The target was a phage tail protein from Weissella, possibly just one domain of it, and the binder was a 118-residue nanobody. The site lay mostly on loops, with some help from neighbouring strands and helices.

Target sequence: MTSPLVELLRSLKKTLESETSIPVFFTWQDEQTFEPFIVLGEGNTDDSLSPKAGKAVTNLALQAHLFYPGESRIKVEDERNRVTGVLYKASNRIVNVASEVMKDDSVGREVYHVVITLSALI

Starting nanobody: QVQLQESGGGLVQAGGSLRLSCAGSGRTSSIFNMAWFRQAPGKEREFVSSIIFIDDTTVYRDSVKGRFTIARDNAANAVYLQMNSLKPEDTAVYYCAARLLGSSEQYWGQGTQVTVSS

A model of the two together, with the target as the first chain:
Amino acid sequence: MTSPLVELLRSLKKTLESETSIPVFFTWQDEQTFEPFIVLGEGNTDDSLSPKAGKAVTNLALQAHLFYPGESRIKVEDERNRVTGVLYKASNRIVNVASEVMKDDSVGREVYHVVITLSALI
Amino acid sequence: QVQLQESGGGLVQAGGSLRLSCAGSGRTSSIFNMAWFRQAPGKEREFVSSIIFIDDTTVYRDSVKGRFTIARDNAANAVYLQMNSLKPEDTAVYYCAARLLGSSEQYWGQGTQVTVSS
């Protein structure tokens, strides 16, 4: 029997890949994976995904990380808007989507890293 | 399923040029993007360049910007890498990689050797 969180994550992956064509992973990727790609459900440092809270009052916080080629700020802003829009509409349980764009050159090429925080009621 | 075959490698003098090609076969109509990686002896494989097929967005490793150009051949679902002003540090096995629409898997070719002599 699959947990509601796992069902949500799988649904988000399927919807993102179908709507954006960007590959979606559940685990951090190394340098052999080239942009663009999305990592779901990682980078959360805490416990927000813990099933401790009661049903109606629980805000589940998830993170999505979009890694995008660093050549054009306009293109990554377009993708940020498209990805956040898809995430917001992917489930009636998603109540908030916020994001921040950062630039990262630690891997020998310029990469935009968009950190997307989702809040959901589970 | 996609199979990738690199070609165009060889021996060249420093300052020279080479053009690598990567031809795909199989379900090539679904390719989303392609990239070149390279691996020098004793080193980890590293990214060189990539191109997104829908809008031709390209990105290059910093050390090859201005010397290497990636481009696609629309008719062949293939890419090539034009390598100019080659340096001995460009010596490596060059690998082509591809991803398909709606898939997280990366497909790899067998590699082609590029050797740049001083």

Numbering runs sequentially along each chain and follows no antibody scheme. All the structures and binding outcomes here were computational predictions, and none was measured. Each candidate was built on the baseline, meaning the best design up to that point, and compared with it.

The first candidate was A35V in the nanobody's CDR1, where the alanine packed against target F34. The substitution was a large predicted loss for binding, and it left no reliable model of the complex. Valine adds only two methyl groups, so my inference is that there was very little spare room beside that ring.

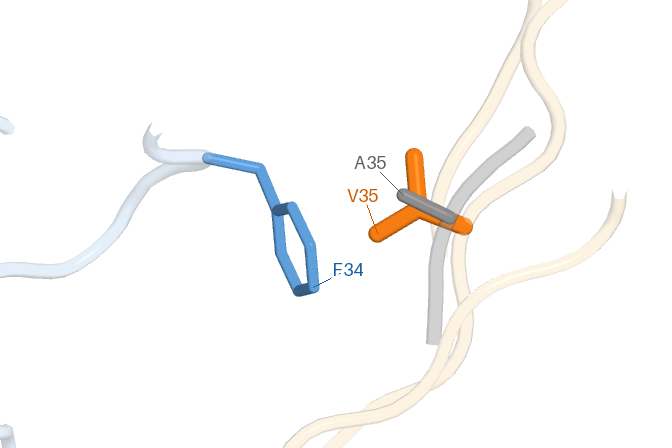
A35V near target F34, with the old side chain in gray, the new one in orange and target residues in blue. These views use one predicted model apiece and draw its polar contacts as dashes; the text follows the consensus of the predictions, so the two can differ.

Next, A35E was paired with G102N in CDR3. The alanine lay against target F34, while the glycine only grazed target E17 and S21. The computed binding outlook was strongly negative, with no dependable pose. Glutamate would bring both bulk and charge to an aromatic contact, which fits a shortage of room at 35, though the asparagine may have contributed too.

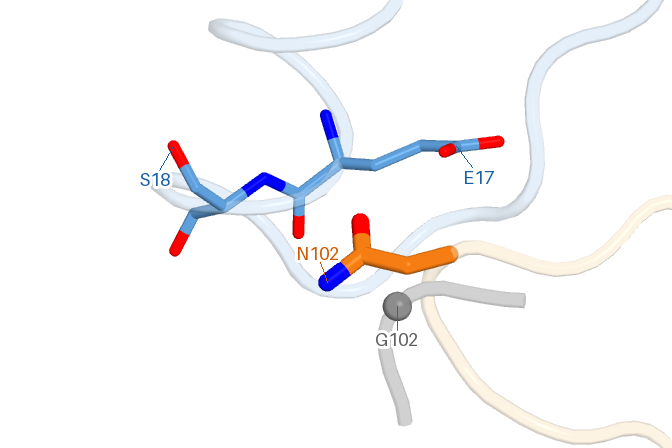
G102N near target E17 and S18, with the variant laid onto the earlier design's pose.

R99K and S104W changed CDR3 together. The arginine packed against target P23 and F34 and hydrogen-bonded to the backbone of F34 and P36, and the serine touched target F25. Predicted binding trailed the baseline by a wide margin, and the placement was uncertain. Lysine keeps the charge but lacks arginine's flat, multi-donor head, and tryptophan is far larger than serine, so either could have been responsible.

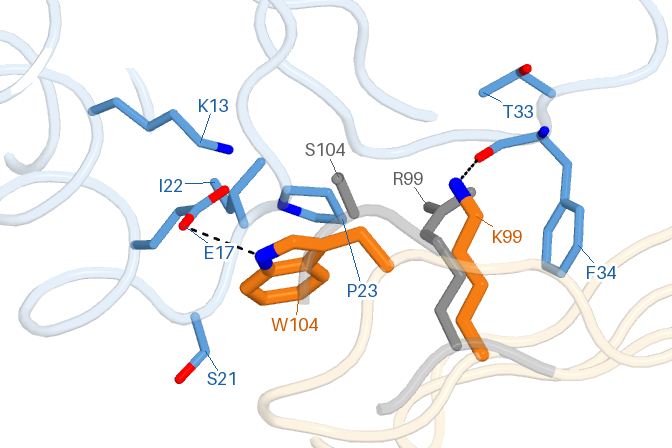
R99K and S104W with nearby target residues, including E17, P23 and F34.

F32L replaced a CDR1 ring that rested on target S21, P23 and P36. This was a loss for predicted binding. The leucine reached only P23, and binder R99 lost its packing on target F34 and its hydrogen bond to the P36 backbone. Aromatic rings stack well on prolines, and leucine was probably too small to span this patch.

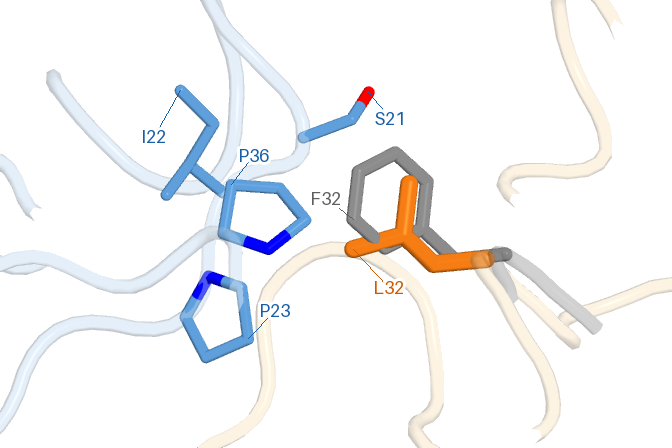
F32L beside target S21, I22, P23 and P36.

S50W in CDR2 came with Q106H in CDR3. Both original residues packed on target F34, and the glutamine also hydrogen-bonded to the backbone of target Q32 and F34. The modelled outlook was much poorer, and no trustworthy complex emerged. Tryptophan may have crowded F34, or histidine may have missed the backbone that glutamine reached.

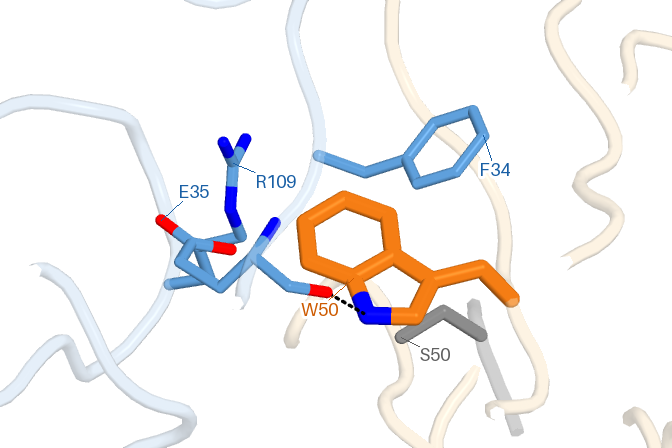
S50W near target F34, E35 and R109.

R99L was then tried alone, replacing the arginine that lay across target P23 and F34 and bonded to the loop's backbone. Expected binding fell far short of the baseline, without a credible pose. Leucine is shorter and its side chain cannot donate hydrogen bonds, which suggests that hydrophobic packing could not replace arginine's reach and polar head.

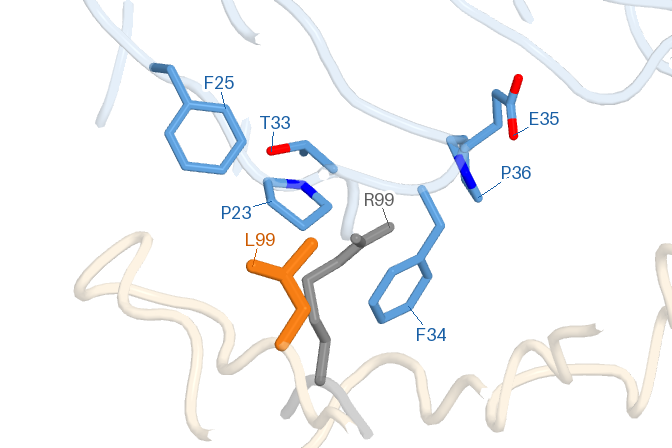
R99L among target residues including P23, F34 and P36.

S104M lengthened the CDR3 residue that touched target F25. It came out roughly binding-neutral in the prediction. The methionine packed on target E17 and P23 instead, and binder D55 gained a salt bridge to target K75. Meanwhile, binder F32, T57 and R99 lost their packing on target S21, P69 and F34, respectively. The gains and losses may simply have cancelled, and the baseline stayed unchanged.

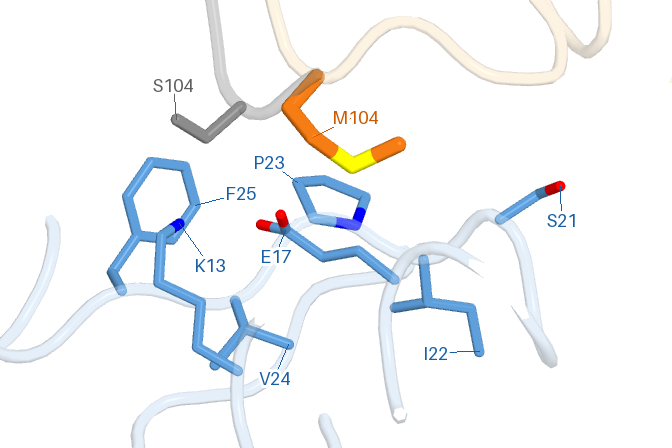
S104M with surrounding target residues, including E17, P23 and F25.

S50D was combined with R99L, altering a serine against target F34 and the arginine that bonded to the backbone of F34 and P36. The predicted outlook was sharply negative, with no convincing docked structure. R99L had done as much by itself, so this said little about aspartate at 50.

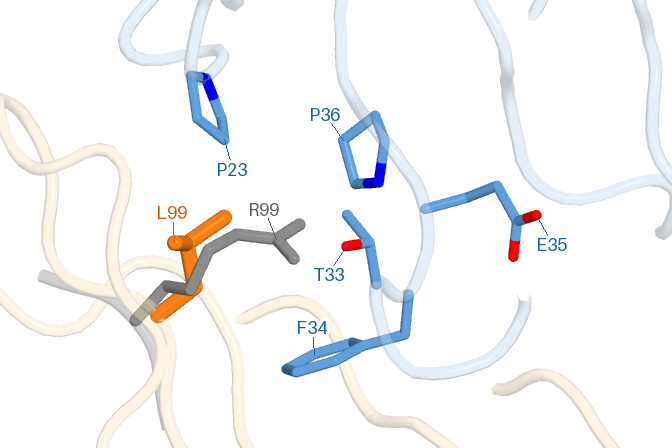
R99L near target P23, F34 and P36, with the variant superimposed on the earlier design's pose.

A35Y and R99I changed two residues that packed on target F34, the arginine also supplying backbone hydrogen bonds. Computed binding lagged far behind the baseline, and the complex could not be modelled reliably. Tyrosine probably overfilled the space at 35, and isoleucine could not have made arginine's bonds, but their effects could not be separated.

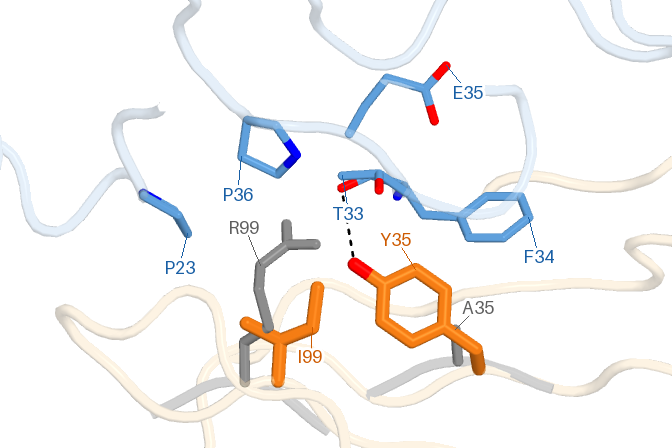
R99I and A35Y around target P23, F34, E35 and P36.

R99K appeared again, this time with G102M. The arginine contacted target P23, F34 and P36, and the glycine lightly brushed target E17 and S21. The pair was a heavy predicted loss and gave no dependable pose. Both lysine variants had now fared badly, consistent with a need for arginine, although each carried a second substitution.

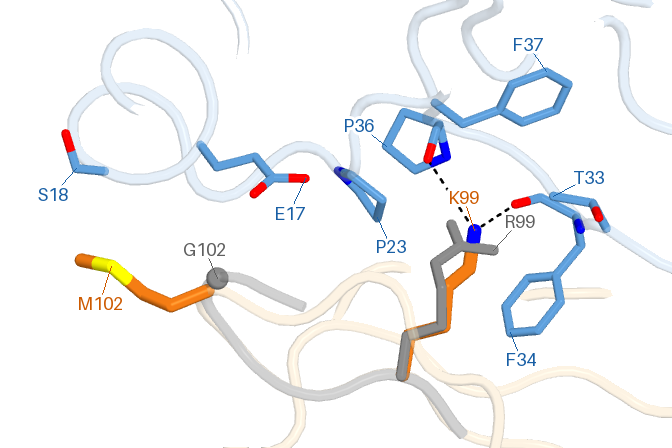
R99K and G102M near target residues including E17, S18, P23 and F34.

N33R in CDR1 was paired with I52V in CDR2. The asparagine packed on target F34 and hydrogen-bonded to the backbone of target E35, while the isoleucine sat on target P36. The computed outlook was far worse, and the binding mode was unresolved. Arginine might seem a natural partner for E35, but the existing bond was to backbone, which a longer side chain could overshoot. Valine may also have weakened the proline contact.

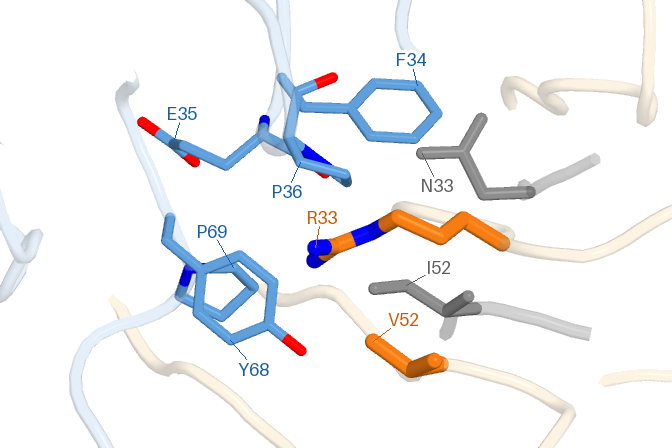
N33R and I52V near target F34, E35, P36, Y68 and P69.

S50T added a methyl group to the serine that touched target F34. Predicted binding dropped far below the baseline, leaving no reliable pose. For so conservative a substitution, I would suspect a tight fit, which would also be consistent with the tryptophan and aspartate variants at this position.

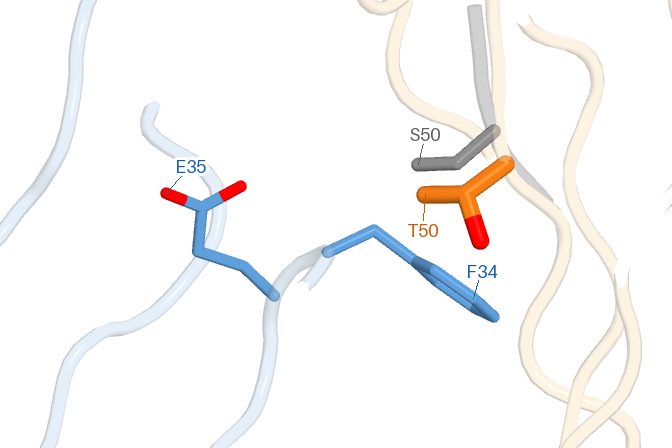
S50T beside target F34 and E35.

Q106F replaced the glutamine that packed on target F34 and bonded to the backbone of target Q32 and F34. It was a large loss for modelled binding, with no trustworthy placement. As with the histidine variant, a rigid ring probably could not reproduce the way a flexible amide met the target backbone.

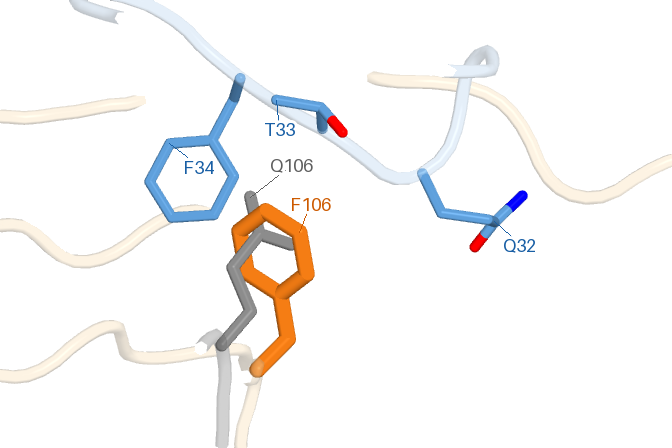
Q106F near target Q32, T33 and F34.

I52L and S104P were made together, at residues that packed on target P36 and F25, respectively. The predicted binding outlook was positive, and this became the new baseline. The leucine and proline kept those same partners. Binder G102 gained a backbone-to-backbone hydrogen bond with target S21, while binder R99 lost its packing on target F34. Proline may have settled CDR3 into a helpful shape, or leucine may have fitted better, but neither was tested alone.

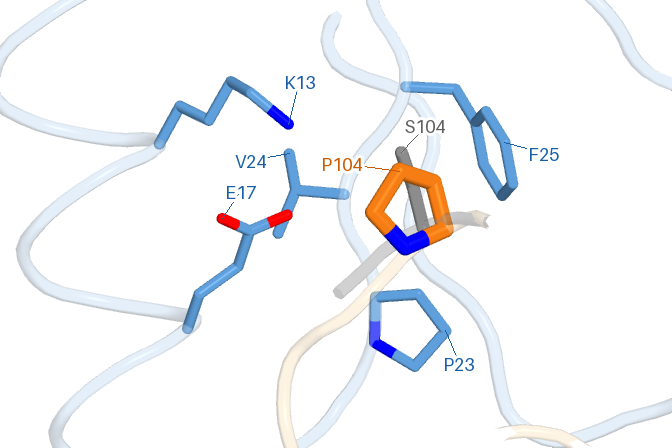
S104P with target K13, E17, P23, V24 and F25.

On that background, L101K changed a CDR3 leucine that packed on target S21. Predicted binding surpassed the baseline by a wide margin, so the lysine was carried forward too. It still packed on S21. Binder R99 regained its contact with target F34, and binder Q106 lost its hydrogen bond to the F34 backbone. Lysine may suit a polar, exposed edge better than leucine, but it formed no salt bridge, and the contacts did not explain the size of the gain.

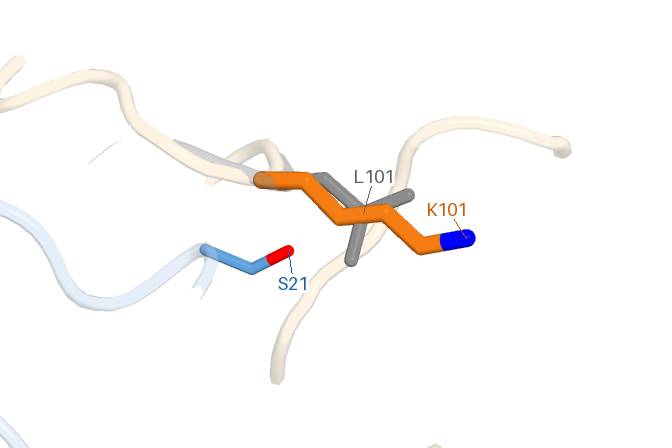
L101K beside target S21.

F32Y added a hydroxyl to the binder ring, which by then lay on target S21, I22, P23 and P36. This was a predicted loss for binding. The tyrosine kept all those contacts, but the salt bridge from binder D55 to target K75, present in this baseline, disappeared, as did the packing of binder R99 on target F34. The hydroxyl may have nudged the pose, though the local contacts showed no clear cause.

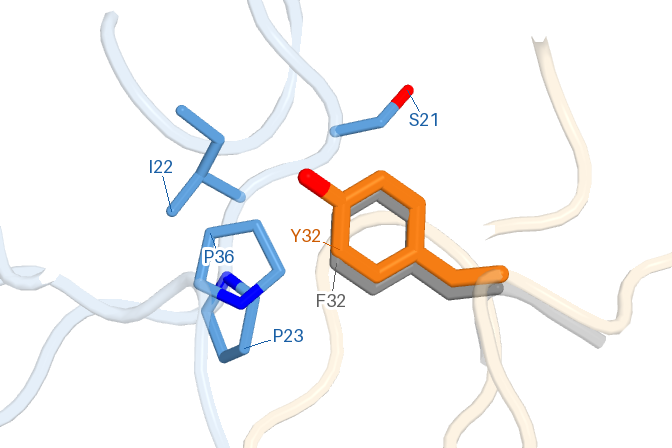
F32Y against target S21, I22, P23 and P36.

V59W in CDR2 was combined with R99L. The valine packed on target P69, and the arginine still held the target loop at F34 and P36. The computed outlook was strongly negative, with no credible complex. Losing the arginine was probably enough, so the effect of tryptophan at 59 remained unknown.

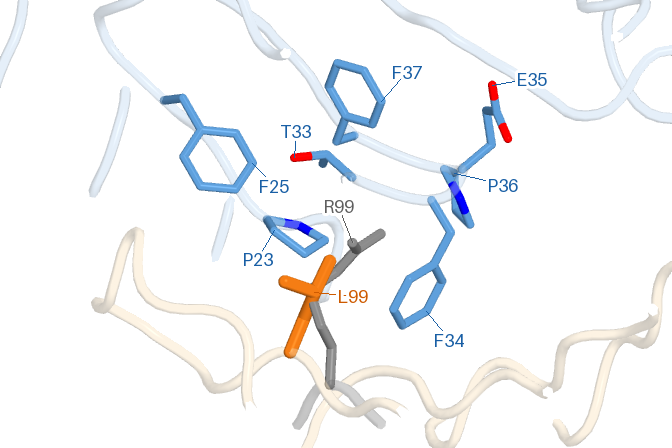
R99L with nearby target residues, including P23, F25, F34 and P36.

The best design overall carried I52L, L101K and S104P. Its predicted binding was far better than that of the starting nanobody, and its interface was modelled with confidence.

Final nanobody: QVQLQESGGGLVQAGGSLRLSCAGSGRTSSIFNMAWFRQAPGKEREFVSSILFIDDTTVYRDSVKGRFTIARDNAANAVYLQMNSLKPEDTAVYYCAARLKGSPEQYWGQGTQVTVSS

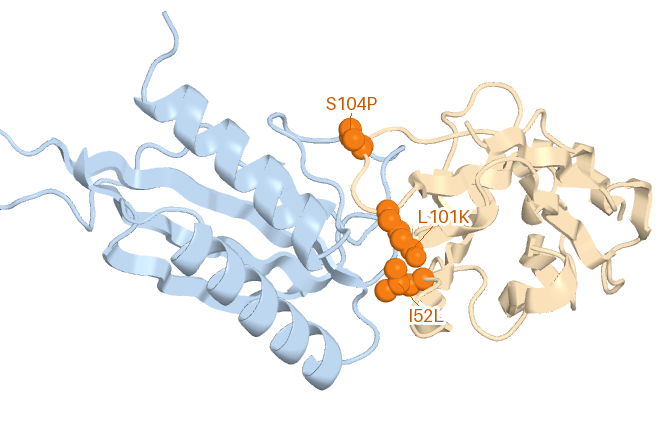
The whole final complex, with the target in pale blue, the binder in pale orange and the side chains that differ from the start as orange spheres.

Taken together, the predictions favored a close fit around target F34, formed by binder N33, A35, F37, F47, S50, R99 and Q106. They preferred very small side chains at 35 and 50, where even valine and threonine, respectively, were too much. They also favored polar groups able to reach the target loop's backbone, above all arginine at 99 and glutamine at 106, with asparagine at 33 supported less directly. Over the target's P23 and P36, phenylalanine at binder position 32 did better than leucine or tyrosine.

The predicted gains came away from F34, with lysine at 101 beside target S21 and with the pairing of leucine at 52 on target P36 and proline at 104 on target F25. Binder R45, D55, T57 and D62 supplied further polar contacts to target Q32, K75 and G108, but were never varied. On these predictions, I would avoid adding bulk around target F34 or trading the backbone-binding side chains for hydrophobic ones.